The target was a DUF1659 domain-containing protein from Bacillaceae.

Target sequence: MAISNPFDTNVQLVFDAGVDGEGKPVFKKRTYSNFKTDSTPDQIYQVAQALSSLNNLPLYSVQRVDKHEIVE

Starting antibody Fv, numbered sequentially along each chain: VH: QVQLVQSGGGLVQPGGSLRVSCAASGFTLNDYYMDWVRQAPGKGFEWVGRSKNKADNYTTEYAASVRGRFTISRHTSEDLLYLELNTVKTEDTAVYFCAREQPDSFGSGFLLTGFDIWGQGTMVTVSS VL: DIQMTQSPSSVSASVGDRVIITCRASQGDGIDVAWYQQKPGRAPRLLIYDAIYLQSGVPSRFSGRGSGTEFTLTINSLQPEDFATYYCQQNEVVPLTFGGGTKVEIK

A model of the two together, with the target as the first chain:
Amino acid sequence: MAISNPFDTNVQLVFDAGVDGEGKPVFKKRTYSNFKTDSTPDQIYQVAQALSSLNNLPLYSVQRVDKHEIVE
Amino acid sequence: QVQLVQSGGGLVQPGGSLRVSCAASGFTLNDYYMDWVRQAPGKGFEWVGRSKNKADNYTTEYAASVRGRFTISRHTSEDLLYLELNTVKTEDTAVYFCAREQPDSFGSGFLLTGFDIWGQGTMVTVSS
Amino acid sequence: DIQMTQSPSSVSASVGDRVIITCRASQGDGIDVAWYQQKPGRAPRLLIYDAIYLQSGVPSRFSGRGSGTEFTLTINSLQPEDFATYYCQQNEVVPLTFGGGTKVEIK
Repeated sequence: MAISNPFDTNVQLVFDAGVDGEGKPVFKKRTYSNFKTDSTPDQIYQVAQALSSLNNLPLYSVQRVDKHEIVE
Repeated sequence: QVQLVQSGGGLVQPGGSLRVSCAASGFTLNDYYMDWVRQAPGKGFEWVGRSKNKADNYTTEYAASVRGRFTISRHTSEDLLYLELNTVKTEDTAVYFCAREQPDSFGSGFLLTGFDIWGQGTMVTVSS
Repeated sequence: DIQMTQSPSSVSASVGDRVIITCRASQGDGIDVAWYQQKPGRAPRLLIYDAIYLQSGVPSRFSGRGSGTEFTLTINSLQPEDFATYYCQQNEVVPLTFGGGTKVEIK
């Protein structure tokens, strides 16, 4: 019986950074690789909102990327 | 098959001029930001400049080391990208690569994520 | 300009070894990077984009991590075809800049 073991949780945040001098939308992406694999969606979103407040940029999206090892 | 095939290059004297060409096949060049990146013999990479896509009017940006001397242009109907090297110096000696910018996987547009397709490289030697 | 400092500059390793390559940006909070593999006389190959995503066709033994200004590329079980030079690249701020490279050599 194969099982799936989480071993790495990464969070990618995209912030709305306004527009450039040509009026084109600008985004900033930040990757954070130090999340515990058992982090909840609420915990992740609270961190994302805190980071949005600190950098004063609106949060555009929050993505969670998990890596798993498949073992027998 | 998606690929970039380069041509041109060779030996040029200091102060001279040279053109390197990059031909796209398997994709429409006009849809992509395209870059030139150079690698001096035995060294790492230096970004040379960028041509934006059709949606952004093909505007260009250059590294300070080449601004005013190099020109990036396109033949838009033929899927060709050019680098014109003018007033060349010995420090311009390098292999020149054209590279395609991979768009953001988010679908949000305009974040460069990396160069997913590279030309094979073209050697330019500046020597008297 | 953002300087990308890559370490080590070279590593001598055997097939099956775990290899870790580090890249540090001189400034910028949360700069994302791409990782490339280059073999002699060849163009670079994109391995990792957005710090953590494998490019299509890249073996899963390659992985990327990063936070803030520090990023790593890990090769989890080195194979004969992995002996090459590896470069990181920041792609958020013009001028785009590369790390100095890490040569992975057979022991």

All structures and binding outcomes were predicted by computation, and none was measured.

## Candidate 1

VL Tyr53Ser replaced a CDR-L2 tyrosine that hydrogen-bonded to target Gln12 and lay against Gln12 and Val65. With this replacement, predicted binding stayed about level, and the starting design remained the template. Serine only grazed Gln12, while VH Phe106 gained contact with target Tyr60 and VL Arg65 bonded to target Asn34. The ring's contacts appeared dispensable or readily offset.

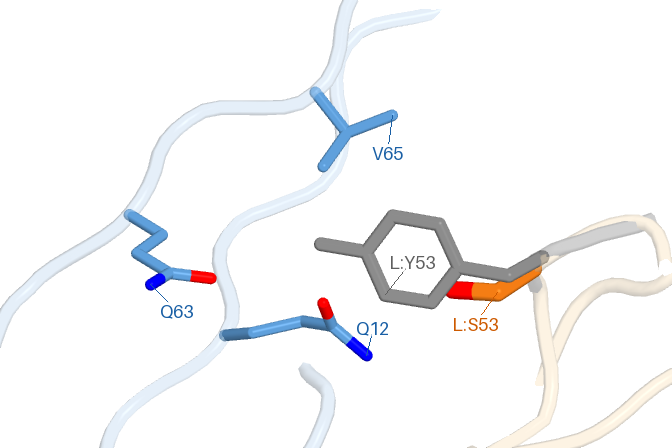
VL Tyr53Ser near target Gln12, Gln63 and Val65, with the old side chain gray, the new one orange and target residues blue. Each close-up shows one of several predicted models, with close polar atoms joined by dashes; the discussion ignores those that don't recur across predictions.

## Candidate 2

VH Thr59Gly/Leu111Phe was combined with VL Gly30Ala. VH Leu111, in CDR-H3, had packed against target Phe27 and Lys29, VH Thr59 had no stable contact, and VL Gly30 skimmed target Lys29 to Thr31. Set against the template, the variant was predicted to be inferior and was dropped. No reliable pose emerged. Added bulk at VH 111 or VL 30 may have crowded the target strand, but no replacement could be singled out.

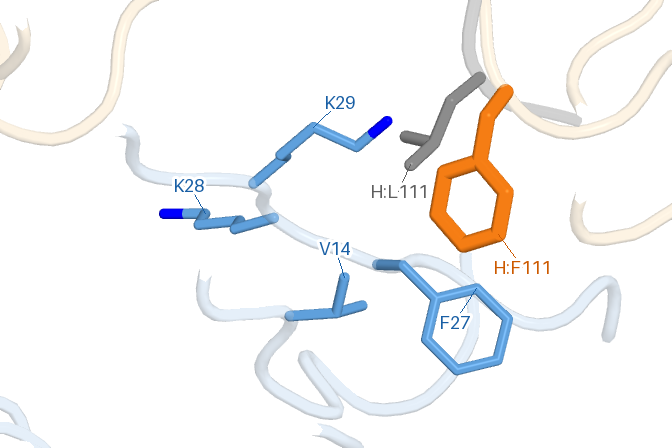
VH Leu111Phe overlaid on the template's pose, near target Val14, Phe27, Lys28 and Lys29.

## Candidate 3

VH Lys52Arg/Phe106Leu was combined with VL Gly30Lys. VH Phe106 had rested on target Val14 and Gln63, whereas VH Lys52 lacked lasting contact and VL Gly30 made little. Modeling suggested looser binding, so the template was kept. The complex could not be placed confidently. Possible causes included losing the aromatic ring and bringing a positive charge toward target Lys29 and Arg30.

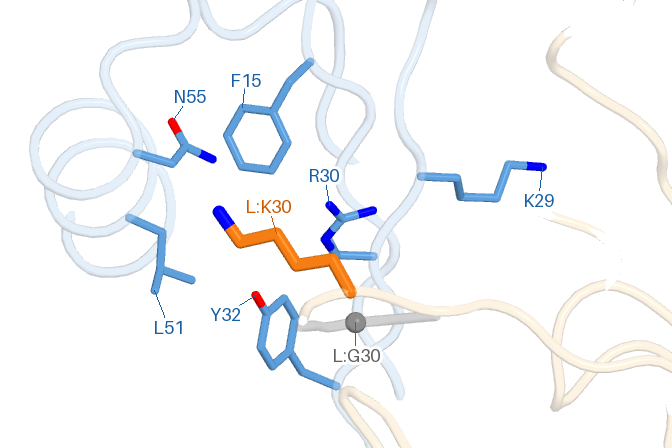
VL Gly30Lys overlaid on the template's pose, near target residues including Lys29, Arg30 and Tyr32.

## Candidate 4

VH Asp56Glu accompanied VL Ile31Arg. The CDR-H2 aspartate had formed a salt bridge with target Lys24, and the CDR-L1 isoleucine had brushed target Arg30. The predicted effect on binding was negative, and neither replacement was retained. Without a dependable pose the cause was uncertain, although glutamate preserved the charge while the new arginine risked repulsion from target Arg30.

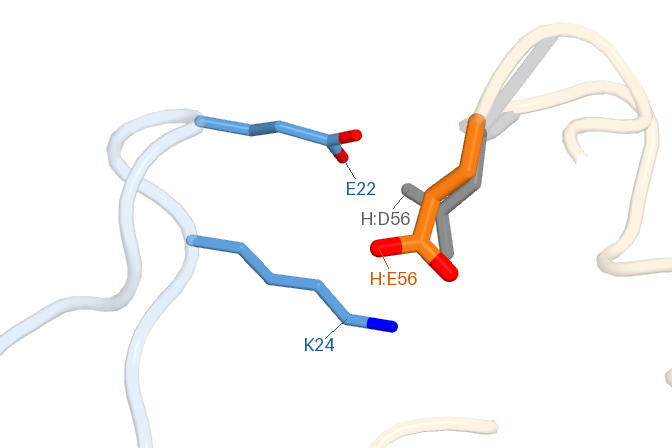
VH Asp56Glu overlaid on the template's pose, near target Glu22 and Lys24.

## Candidate 5

VL Glu92Asp/Val93Asp altered CDR-L3, where Glu92 had paired with target Arg30 and Val93 had no consistent contact. The computed outcome for target engagement was a large improvement, and this candidate became the template.

VL Asp92 bridged both target Lys28 and Arg30, though VL Asp93 made no stable contact. Elsewhere, VH Lys52 paired with target Asp20, VH Thr59 bonded to target Glu22 and VH Leu111 reached target Lys28, while VL Asp32 lost its hydrogen bond to target Thr31. A more acidic loop probably suited this basic strand, but the two replacements were not separated.

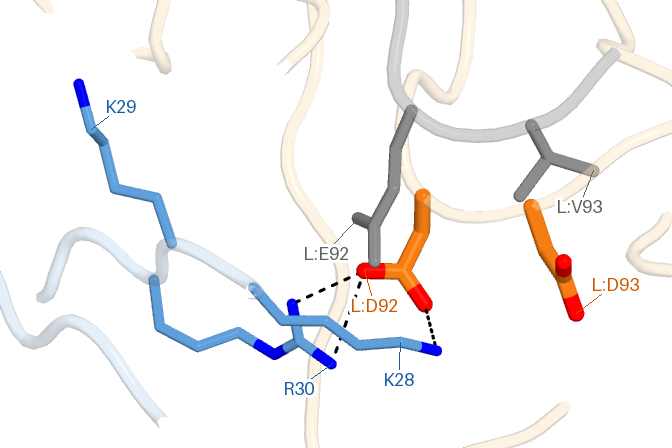
VL Glu92Asp/Val93Asp beside target Lys28, Lys29 and Arg30.

## Candidate 6

VL Asp32Asn neutralized a CDR-L1 residue that now only grazed target Lys29. Predicted binding went up, and the replacement was carried forward. The asparagine packed against Lys29, and VL Asp50 gained a backbone hydrogen bond with target Gln12. A neutral amide may have settled more easily among the acidic VL residues, suggesting that negative charge was not useful everywhere along the basic strand.

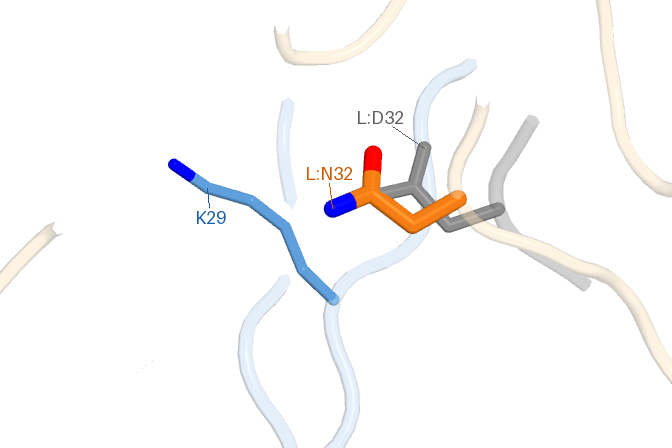
VL Asp32Asn beside target Lys29.

## Candidate 7

VL Ile31Val shortened a side chain in marginal contact with target Lys29 and Arg30. The variant's modeled binding proved superior, making it the new template. Valine touched the target just as lightly. VH Ser108 regained contact with target Phe27 and VL Asp29 its backbone bond with target Arg30, while VL Ser67 lost contact with target Tyr32 and Ser33. The benefit was probably indirect, perhaps through the seating of CDR-L1.

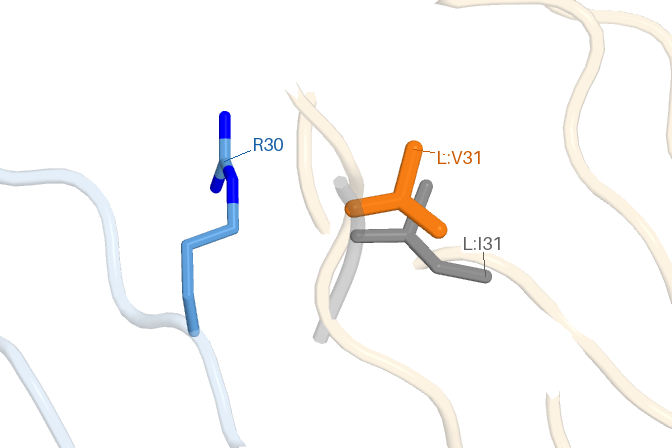
VL Ile31Val beside target Arg30.

## Candidate 8

VH Asp56Thr/Phe106Tyr changed the salt-bridge partner of target Lys24 and the ring lying on target Val14 and Tyr60. The modeled complex suggested essentially unchanged binding, and the template stood. VH Thr56 packed against target Glu22 and Lys24, VH Tyr106 kept the ring's contacts, and VH Leu111 touched target Lys29 again. The salt bridge thus seemed nonessential, and the added hydroxyl at VH 106 tolerable.

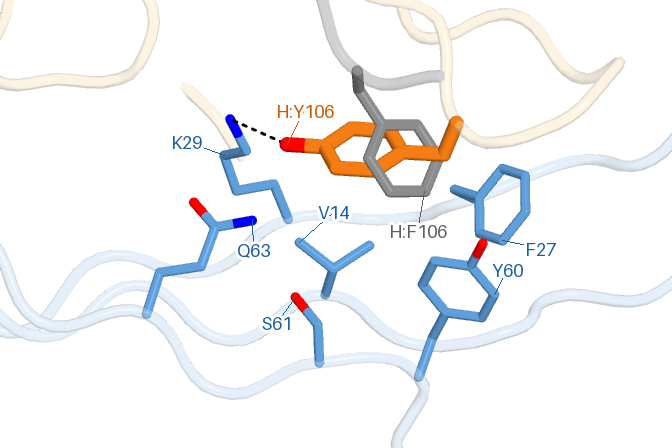
VH Phe106Tyr among target residues including Val14, Phe27 and Tyr60.

## Candidate 9

VH Asp56Ala was combined with VL Asp29Met/Asp50Asn. VH Asp56 had paired with target Lys24, and VL Asp29 had made a backbone bond with target Arg30. VL Asp50, in CDR-L2, had bridged target Lys29 and made backbone bonds with Gln12 and Thr31. The predicted effect was strongly negative, and the candidate was discarded. No trustworthy pose was obtained. Removing three acids facing basic residues plausibly weakened electrostatic attraction, though their individual shares were unknown.

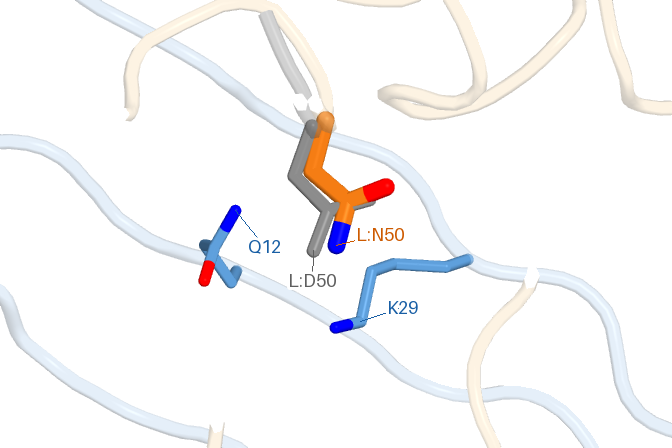
VL Asp50Asn overlaid on the template's pose, near target Gln12 and Lys29.

## Candidate 10

VL Val31Glu introduced an acid where valine had lightly touched target Lys29 and Arg30. The computed outcome was a large loss, so valine stayed. No reliable pose was available to explain it. Since the arginine variant had also fared poorly, this position may have needed a compact nonpolar side chain to support the loop, regardless of nearby target charges.

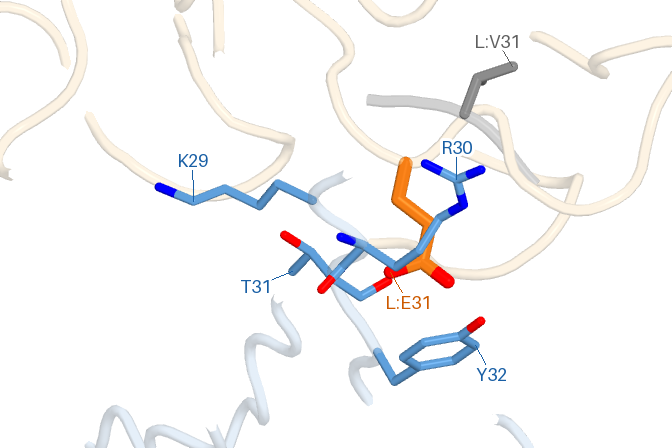
VL Val31Glu overlaid on the template's pose, near target Lys29, Arg30, Thr31 and Tyr32.

## Candidate 11

VH Asp56Ala was combined with VL Ile52Ala/Asp93Trp. VH Asp56 had bridged target Lys24, VL Ile52 had covered target Asn10, Gln12, Thr31 and Val65, and VL Asp93 had skimmed target Lys28. Predicted binding fell sharply, and the template was unchanged. The pose was again uncertain. Lost packing on the target's strands, lost negative charge and the bulk of tryptophan could each have contributed.

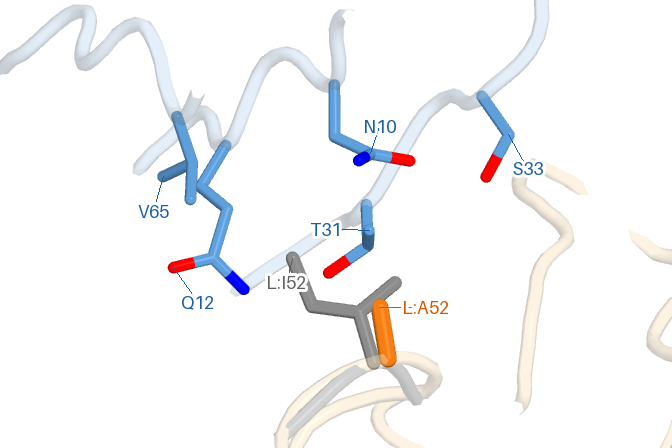
VL Ile52Ala overlaid on the template's pose, near target Asn10, Gln12, Thr31, Ser33 and Val65.

## Candidate 12

VH Pro103Ala/Leu111Ile was combined with VL Val94Pro. Only VH Leu111 had made steady contact, against target Phe27. The variant was predicted to bind better than the template and took its place.

VH Ile111 packed against both target Phe27 and Lys29, while VH Ala103 and VL Pro94 stayed out of stable contact. In CDR-H2, Ala55 met target Glu22, and Asp56 exchanged its Lys24 salt bridge for contact with target Asp20 and a hydrogen bond to the Gly21 backbone. VH Asp104 lost its bridge to target Lys29, and VH Ser108 left target Phe27. Moving prolines and side-chain branching may have reshaped the loops favorably, but credit belonged to the set.

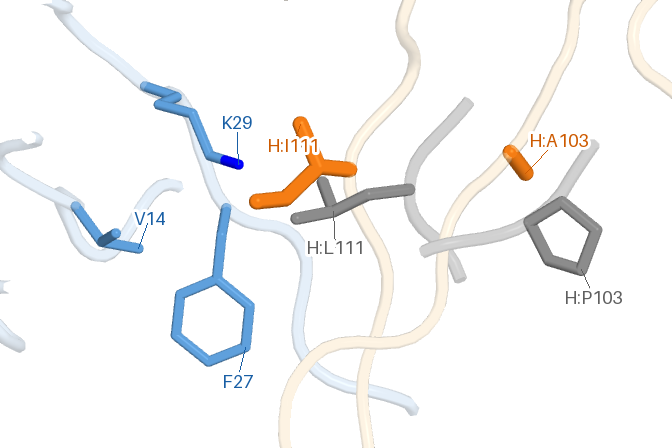
VH Pro103Ala/Leu111Ile near target Val14, Phe27 and Lys29.

## Candidate 13

VH Ser108Gly/Phe110Tyr was combined with VL Val31Ile. VH Phe110 had packed against target Asp20, Lys24 and Val26 and bonded backbone to backbone with Pro25 and Phe27. VH Ser108 grazed target Lys24 and Pro25, and VL Val31 grazed target Lys29 and Arg30. Modeling suggested weaker binding, and the set was rejected.

VH Tyr110 kept those contacts and added a hydrogen bond to target Asp20, but framework VL Gly68 lost its backbone bond with target Thr31. Reversing the earlier valine gain was a plausible cause, as was added CDR-H3 flexibility from glycine.

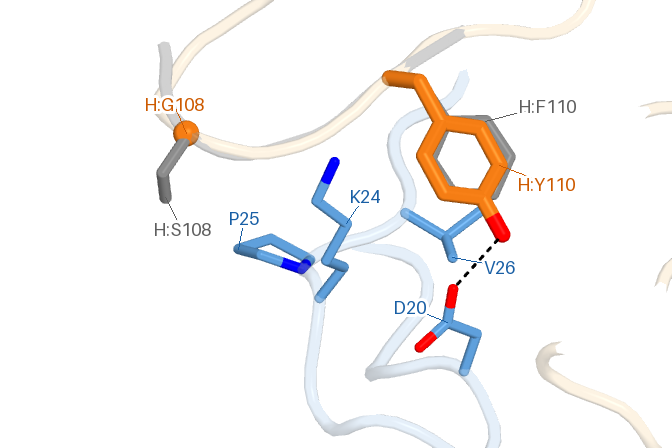
VH Ser108Gly/Phe110Tyr near target Asp20, Lys24, Pro25 and Val26.

## Candidate 14

VL Asp29Gln/Gly30Glu/Tyr53Gln altered CDR-L1 and CDR-L2. Asp29 and Gly30 had made backbone bonds with target Arg30, Asp29 also touched target Leu54, and Tyr53 bonded to and packed against target Gln12. The predicted effect was neutral, leaving the template in place.

Neither glutamine held a contact, and VL Arg65 lost its bond to the target Ser33 backbone. VL Glu30, however, kept the Arg30 bond, hydrogen-bonded to target Tyr32 and packed against Tyr32 and Leu54. Gains and losses may have balanced, and VL 30 evidently had room for a side chain in this setting.

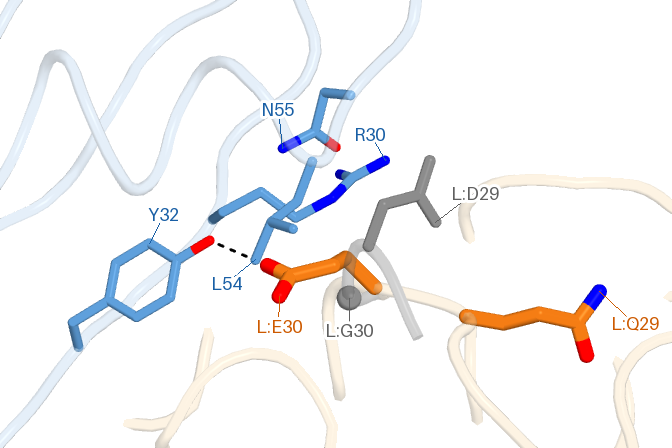
VL Asp29Gln/Gly30Glu near target Arg30, Tyr32, Leu54 and Asn55.

## Candidate 15

VL Asp93Glu lengthened an acid that by now formed a salt bridge with target Lys28. The computed outcome was no appreciable change, and aspartate was kept. Glutamate made the same bridge, probably because the flexible lysine could accommodate either length.

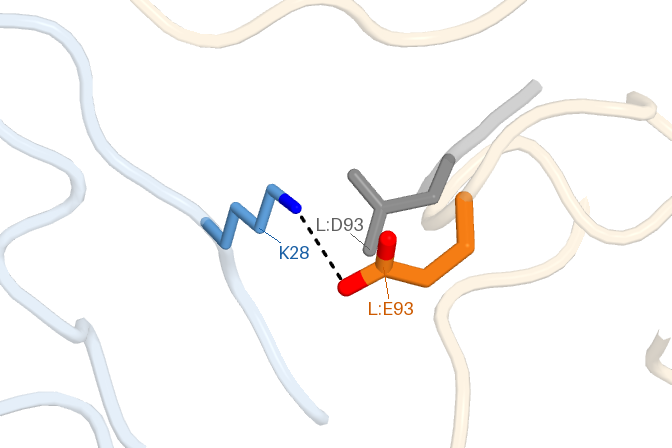
VL Asp93Glu beside target Lys28.

## Final design and target preferences

Candidate 12 was the best overall, with a confidently modeled interface and far better predicted binding than the starting design. It carried VH Pro103Ala/Leu111Ile and VL Ile31Val/Asp32Asn/Glu92Asp/Val93Asp/Val94Pro.

Final sequence: VH: QVQLVQSGGGLVQPGGSLRVSCAASGFTLNDYYMDWVRQAPGKGFEWVGRSKNKADNYTTEYAASVRGRFTISRHTSEDLLYLELNTVKTEDTAVYFCAREQADSFGSGFILTGFDIWGQGTMVTVSS VL: DIQMTQSPSSVSASVGDRVIITCRASQGDGVNVAWYQQKPGRAPRLLIYDAIYLQSGVPSRFSGRGSGTEFTLTINSLQPEDFATYYCQQNDDPPLTFGGGTKVEIK

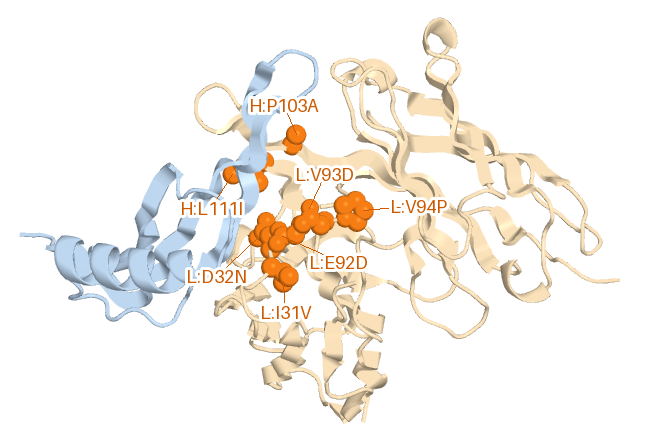
The final complex, with the target pale blue, the binder pale orange and side chains differing from the start as orange spheres.

The predictions favored acids placed against the target's basic strand: VL Asp50 at Lys29, VL Asp92 at Arg30, and either aspartate or glutamate at VL 93 for Lys28. Alongside them, neutral asparagine was preferred at VL 32 and compact valine at VL 31.

The best model also relied on nonpolar packing, with an aromatic VH 106 over target Val14, Phe27 and Tyr60, VH Phe110 against target Lys24 and Val26, VH Ile111 against target Phe27 and Lys29, and VL Ile52 against target Asn10 and Thr31. Backbone bonds from VH Phe110 and framework VL Gly66 and Gly68 secured the target's Pro25 to Ser33 stretch, and VL Arg65 paired with target Asp8. These framework positions were never varied. VL Tyr53 and the salt bridge from VH Asp56 appeared replaceable.

The predictions argued most directly against glutamate at VL 31. With less certainty, because the replacements came in groups, they disfavored positive charge at VL 30 or 31, removing several interface acids together, and shrinking VH Phe106 or VL Ile52.